Researcher: The target is the penicillinase repressor from Gammaproteobacteria: MKPNSTELEILKLLWKKEPRTAREIHDAIEAEFAWSYSSTRKTLERMSEKGLLKPGELANKKTFTALVNKVPTLAAYAQDFAKSVLELDGPLPVAMFADSRLIEADELEELETLLDELNDKE

The starting nanobody, numbered sequentially along its chain, is: EVQLVESGGGLVQPGGSLTLSCAASGSSISDDTVAWYRQAPGKKRELVAGIFPAGLTFYADSVKGRFTISRDNAKNSVYLQMNSLRAEDTAVYYCAVQRASDPDPLHWGQGTLVTVSS

The two are predicted to dock like this:
Amino acid sequence: MKPNSTELEILKLLWKKEPRTAREIHDAIEAEFAWSYSSTRKTLERMSEKGLLKPGELANKKTFTALVNKVPTLAAYAQDFAKSVLELDGPLPVAMFADSRLIEADELEELETLLDELNDKE
Amino acid sequence: EVQLVESGGGLVQPGGSLTLSCAASGSSISDDTVAWYRQAPGKKRELVAGIFPAGLTFYADSVKGRFTISRDNAKNSVYLQMNSLRAEDTAVYYCAVQRASDPDPLHWGQGTLVTVSS
């Protein structure tokens, strides 16, 4: 459920625009990662096997879409950290995230709702 | 085993700035949540700021707008930029890592002392 840092960079591309081919993903991440195209393809295959991506086809080219969504993924990290610190009886207050560039205002509201739901199921 | 070494602490005047570094060795921390804590004399250790692998950051109310956490995975390091420092920021600052593979307990560095005084 929690992608690693490499998988997150790929997911962030797809959360902005999908579907994408392996070449499109590779070209976008190449500046940040010193990877071969073969490494990118292997990573995409492993992510698909893990249930993070869905392979598809467009114009006879293999494509990928994200199977996990941005806000639920962020909520999982926030919930896990709060539980592991043990000093919090509930989720991290969403006001703590308000200055992050990663999250928009409507996404912050969604995050708060989801963290409350996850905490209630505990 | 991951080892964490904090650096960048020191004596600074009120209103000044410092950058703390947390350098990890023995293992990559790219997949981990990293947080800064601080402990002033006679007080409980408190969470200051944190950053998730996705890049989502969070801050204690007392430091919002003054402190910025950042991550450089290529250097296996996390930084805390501290601006507009106040006397109440005086504390030992600790880097803590929540390992993705074994998230409890947190892994701690040895700390770096920040003293804000005239």

Modeller: All structures and binding outcomes here are computational estimates, not measurements.

Researcher: The binder's Leu56, in CDR2, rests against target Leu74, Phe97 and Ile103. Is binding better after L56V?

Modeller: No, it is predicted to be far worse, so the starting nanobody remains the working design. No reliable pose emerges. Valine may be too short to reach that hydrophobic patch.

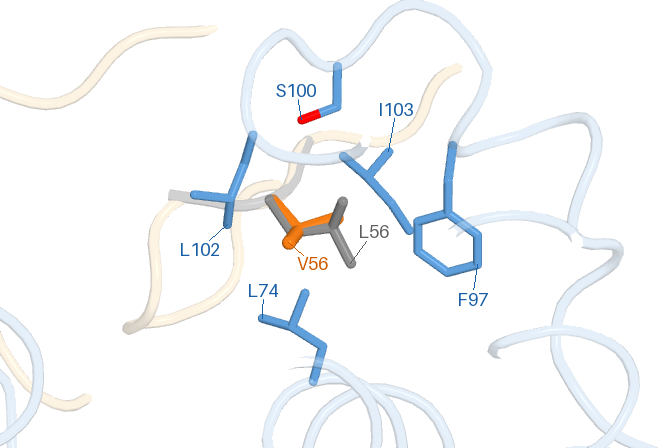
L56V overlaid on the earlier pose, with the old side chain gray, the new one orange, and target Leu74, Phe97 and Ile103 blue. Throughout, dashed lines are the polar contacts of just the one model drawn; only those that persist from model to model count as bonds in the text.

Researcher: Tyr59 in CDR2 forms a backbone-to-backbone hydrogen bond with target Met96. Is Y59M worth synthesizing for tighter binding?

Modeller: Probably not; predicted binding is about the same, so tyrosine stays. The bond persists, presumably because it needs no particular side chain.

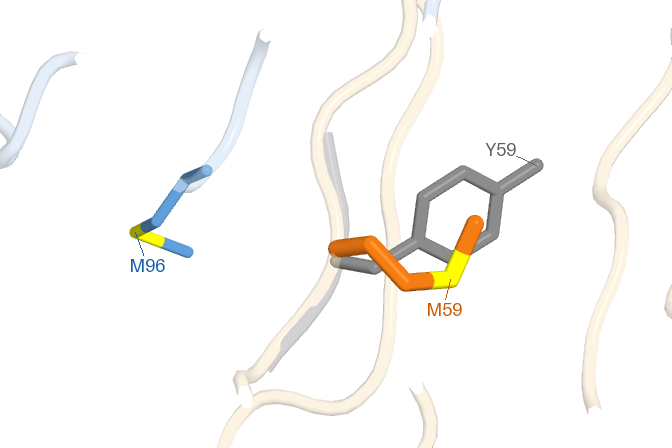
Y59M beside target Met96.

Researcher: Pro53 in CDR2 touches target Tyr77. Does P53E gain affinity?

Modeller: No, predicted affinity falls sharply. The mutant has no convincing pose. Proline may shape the loop, and a charge probably suits this aromatic contact poorly.

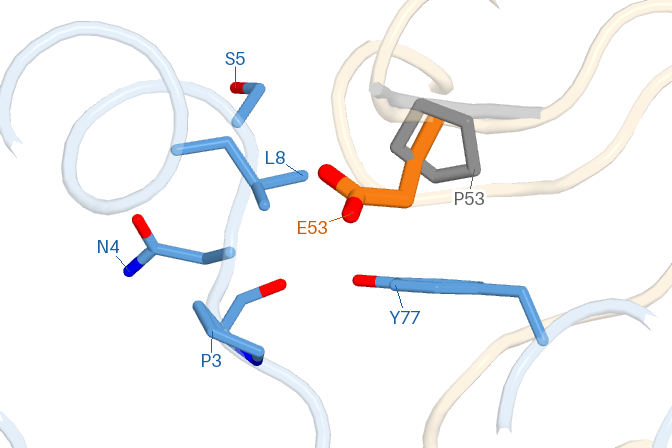
P53E overlaid on the earlier pose, near target Leu8 and Tyr77.

Researcher: Asp31 in CDR1 touches target Asn4 and hydrogen-bonds to the backbone and side chain of target Ser5. Is D31H good or bad for binding?

Modeller: Very bad, by prediction. The binder cannot be placed with confidence. Histidine likely cannot reproduce the carboxylate's hydrogen bonds.

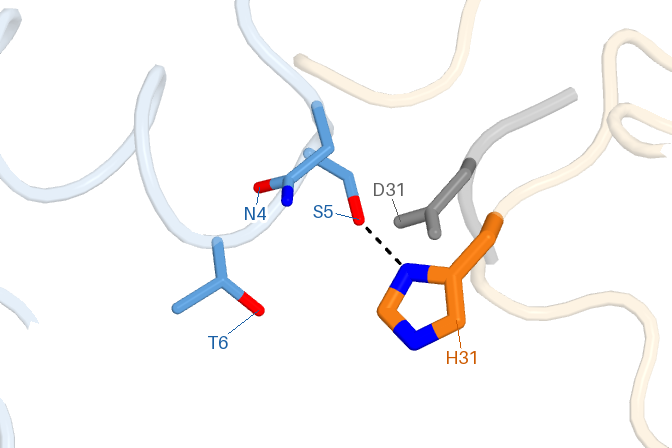
D31H beside target Asn4, Ser5 and Thr6.

Researcher: Phe52 in CDR2 nestles among target Tyr77, Ala78, Phe81 and Phe97. True or false: F52Y would outperform the working design.

Modeller: False, it is expected to underperform. The pose changes, with Tyr52 against target Lys2 and Ala76. The original hydrophobic pocket may not tolerate a buried hydroxyl.

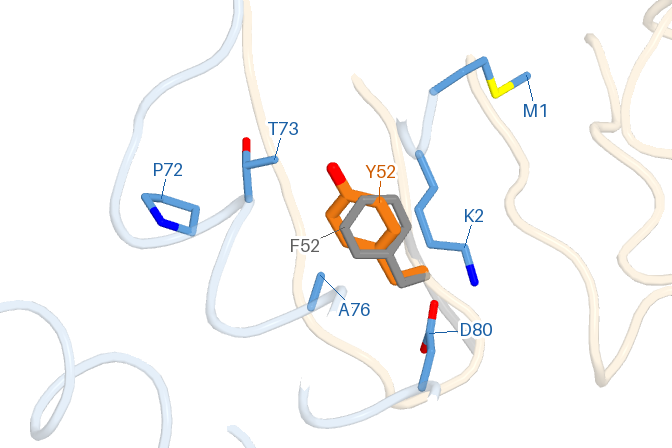
F52Y with the old binder overlaid on the new pose, near target Lys2 and Ala76.

Researcher: Back to the binder's Asp31, which meets target Asn4 and Ser5. Is binding better after D31I?

Modeller: No, it is predicted to be worse. Isoleucine touches both residues but cannot make the hydrogen bonds, again suggesting that they matter. Elsewhere, the binder gains contact with target Asp99 but loses bonds to target Lys12 and Ser84.

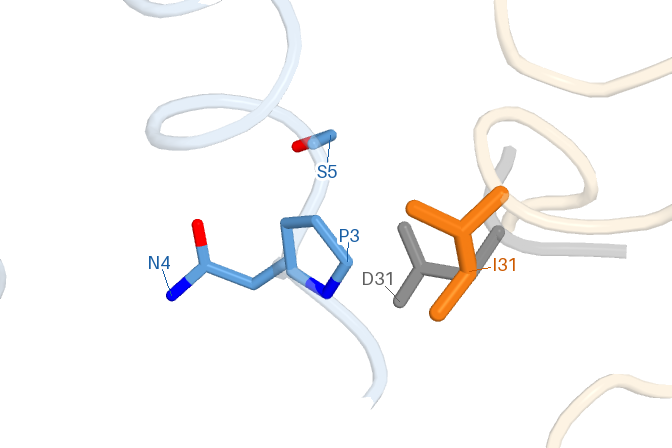
D31I beside target Pro3, Asn4 and Ser5.

Researcher: Gln98 in CDR3 touches target Phe81 and hydrogen-bonds to the target's Ser84 and Asp80 backbone. Is Q98A worth making?

Modeller: Likely yes; predicted binding improves, and this becomes the working design. Alanine gives up those bonds and lies against target Phe81 and Val85. Binder Pro105 now reaches Val85, while binder Thr57 and Gly65 gain hydrogen bonds to target Ser100 and Asp99, respectively. Although binder Ala35 and Leu47 ease away from Phe81, a small nonpolar residue seems to let CDR3 settle better.

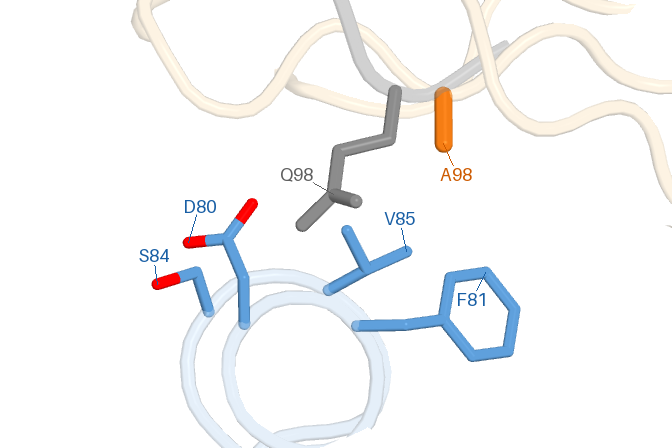
Q98A among target Asp80, Phe81, Ser84 and Val85.

Researcher: The binder's Leu56 still contacts target Leu74, Phe97 and Ile103. Good or bad: L56F?

Modeller: Bad, as modelled. The ring keeps Leu74 but trades the others for target Lys12, Trp15, Lys70 and Leu102, and binder Thr57 loses its bonds to target Ser100. With valine also unfavorable, leucine's size and shape appear to suit this patch.

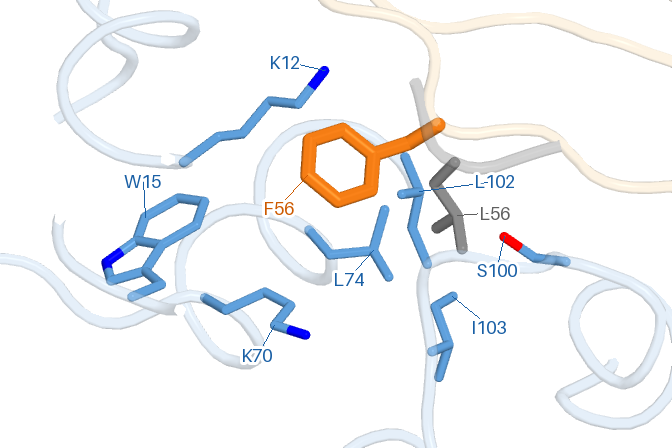
L56F among target Lys12, Trp15, Lys70, Leu74 and Leu102.

Researcher: The binder's Tyr59 now touches target Asp99, besides its backbone bond to target Met96. True or false: Y59M would beat the working design.

Modeller: True, it is predicted to bind better, and joins Q98A in the working design. The backbone bond stays and the Asp99 contact goes. Flexible methionine may ease crowding there that was absent when this replacement made no difference.

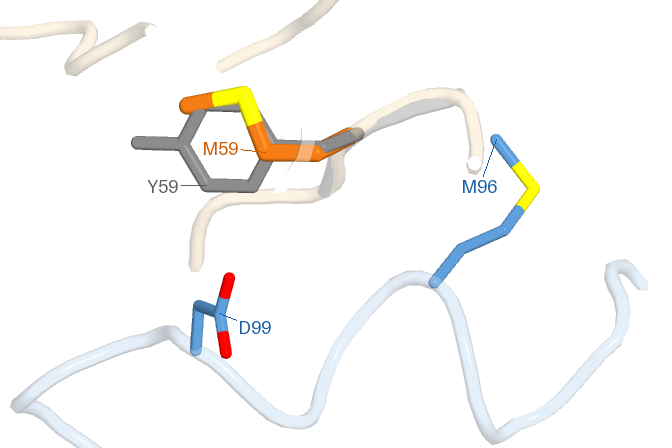
Y59M beside target Met96 and Asp99.

Researcher: Thr57 in CDR2 hydrogen-bonds to target Ser100 through both backbone and side chain. Is binding better after T57W?

Modeller: No, it is computed to be far worse. Tryptophan leans on target Asp99 and Ser100 without those bonds, and binder Gly65 loses its bond to Asp99. The bulky ring probably displaces this polar target loop.

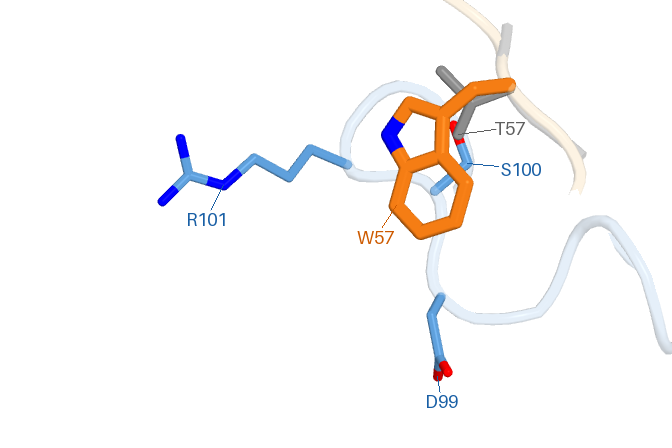
T57W beside target Asp99, Ser100 and Arg101.

Researcher: The binder's Pro53 sits against target Tyr77. Is P53Y worth synthesizing?

Modeller: No, it is expected to bind far worse. Tyrosine keeps Tyr77, adds target Asn4, Ser5 and Leu8, and hydrogen-bonds to the backbone of target Pro3. These contacts don't explain the drop; as with glutamate, losing proline's rigidity might.

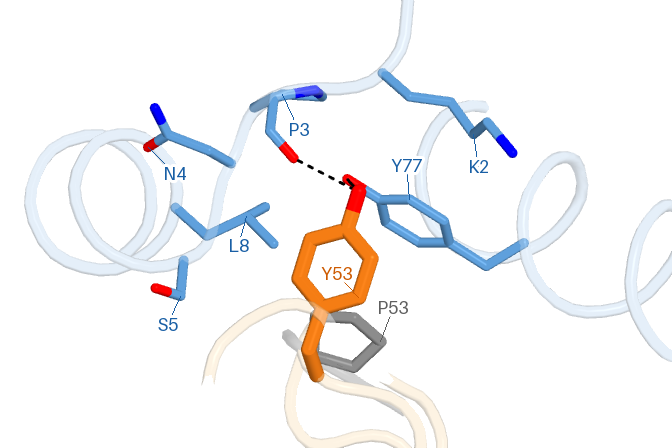
P53Y among target Pro3, Asn4, Ser5, Leu8 and Tyr77.

Researcher: The binder's Met59 holds the backbone bond to target Met96. Does M59W raise affinity?

Modeller: No, modelled affinity drops steeply. That bond survives, but tryptophan presses on target Asp99, which loses its bond to binder Gly65. This fits the idea that bulk here crowds the target loop.

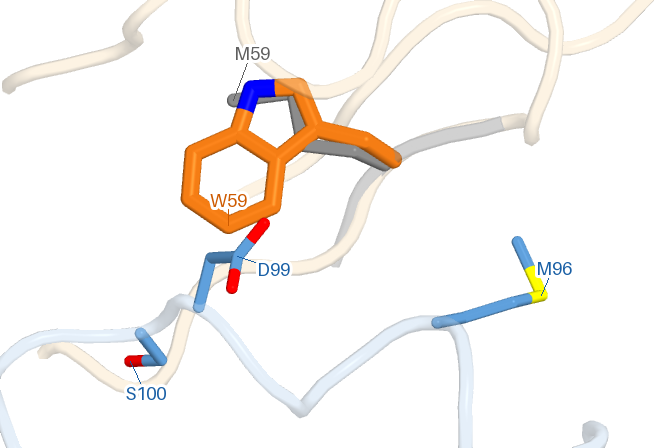
M59W beside target Met96, Asp99 and Ser100.

Researcher: Leu106 in CDR3 touches target Val85. Good or bad: L106I?

Modeller: Bad, according to the prediction. Isoleucine still meets Val85, but binder Pro105 no longer does. Branching nearer the backbone may nudge that neighbor away.

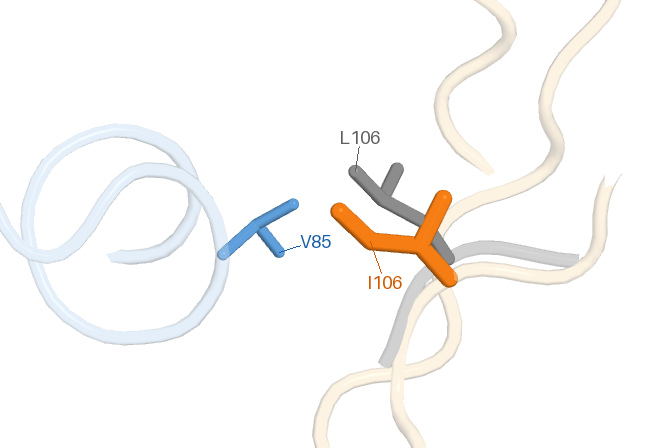
L106I beside target Val85.

Researcher: Thr33 in CDR1 lies against target Phe81. True or false: the T33Y mutant would outperform the working design.

Modeller: False, its predicted binding is far weaker. There is no dependable pose to inspect, but tyrosine is plausibly too large for the space beside Phe81.

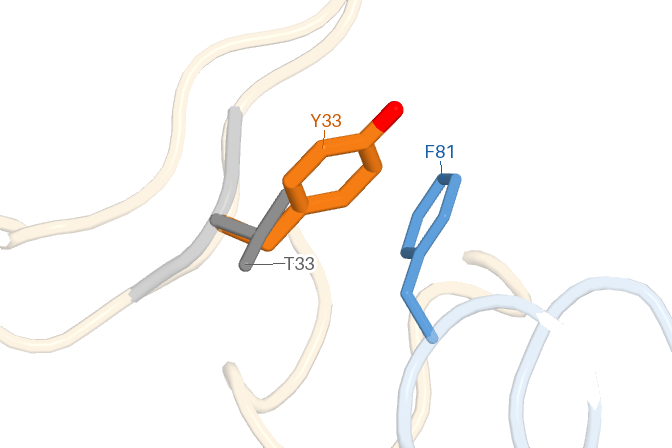
T33Y overlaid on the earlier pose, beside target Phe81.

Researcher: The binder's Ala98 contacts target Phe81 and Val85. Is binding better after A98R?

Modeller: No, it is predicted to be much worse. Arginine keeps Val85, forms a salt bridge with target Asp80 and hydrogen-bonds to target Ser84. However, it leaves Phe81, and binder Pro105 and Gly65 lose their contacts. As with glutamine, a long polar side chain seems to cost more in fit than its bonds repay.

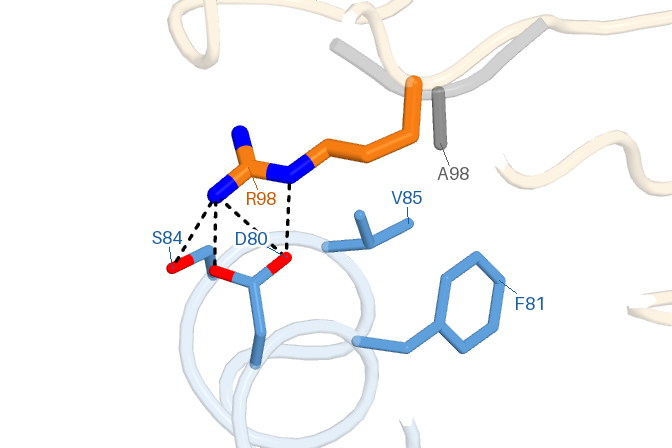
A98R among target Asp80, Phe81, Ser84 and Val85.

Researcher: Ala35 in CDR1 only grazes target Phe81. Is A35M worth making?

Modeller: No, expect weaker binding. Methionine does reach Phe81, but binder Pro105 comes off target Val85. The added bulk may prop CDR3 away from the helix.

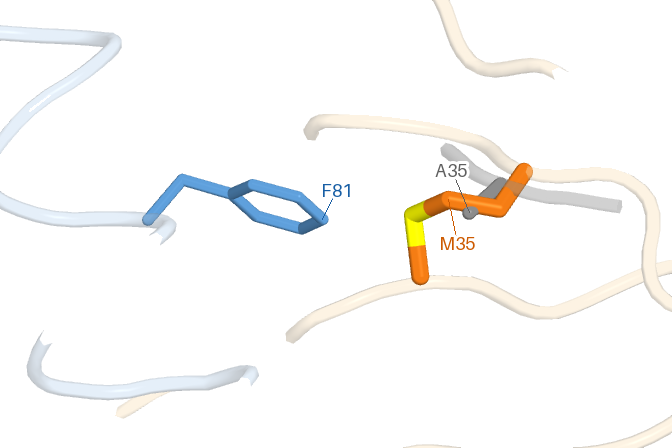
A35M beside target Phe81.

Researcher: Pro105 in CDR3 rests on target Val85. Is P105M a gain-of-affinity replacement?

Modeller: No, computed affinity is greatly reduced. Methionine finds no stable contact, binder Ala98 loses target Phe81 and Val85, and binder Thr57 loses its side-chain bond to target Ser100. Proline probably holds CDR3 in shape.

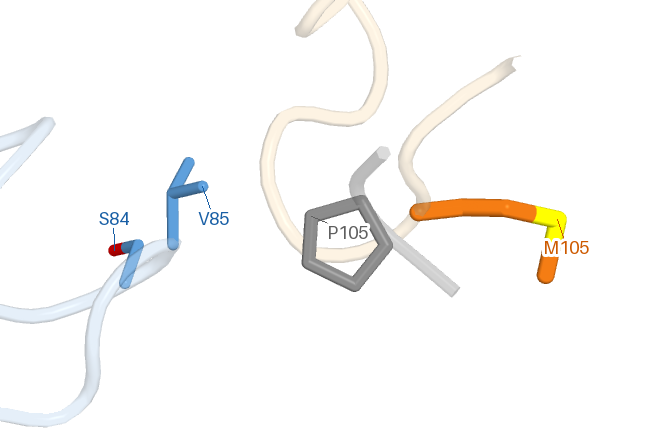
P105M near target Ser84 and Val85.

Researcher: Which design comes out best overall?

Modeller: The one carrying Q98A and Y59M. It is predicted to bind far better than the start, with moderate confidence in its modelled interface. Its sequence is: EVQLVESGGGLVQPGGSLTLSCAASGSSISDDTVAWYRQAPGKKRELVAGIFPAGLTFMADSVKGRFTISRDNAKNSVYLQMNSLRAEDTAVYYCAVARASDPDPLHWGQGTLVTVSS

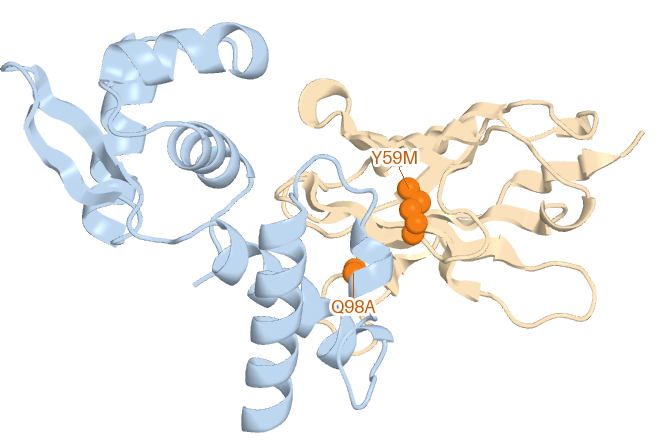
The final complex, with the target pale blue, the binder pale orange, and the Q98A and Y59M side chains as orange spheres.

Researcher: What does this target want from a binder?

Modeller: The predictions favor a snug hydrophobic center. Binder Phe52 and Phe58 cover target Phe81 and Phe97, while binder Leu56 fits against target Leu74, Phe97 and Ile103. In CDR3, small Ala98 joins Pro105 and Leu106 around target Val85.

At the edges, they favor short hydrogen-bonding side chains: binder Asp31 for target Ser5, and binder Thr57 for target Ser100. Binder position 59 bonds through its backbone, with methionine preferred once Ala98 is present.

They argue against replacing the binder's Pro53 or Pro105, adding a hydroxyl at 52, reshaping the leucines at 56 and 106, or adding bulk at 33, 35, 57, 59 or 98, even where the larger residue makes new contacts.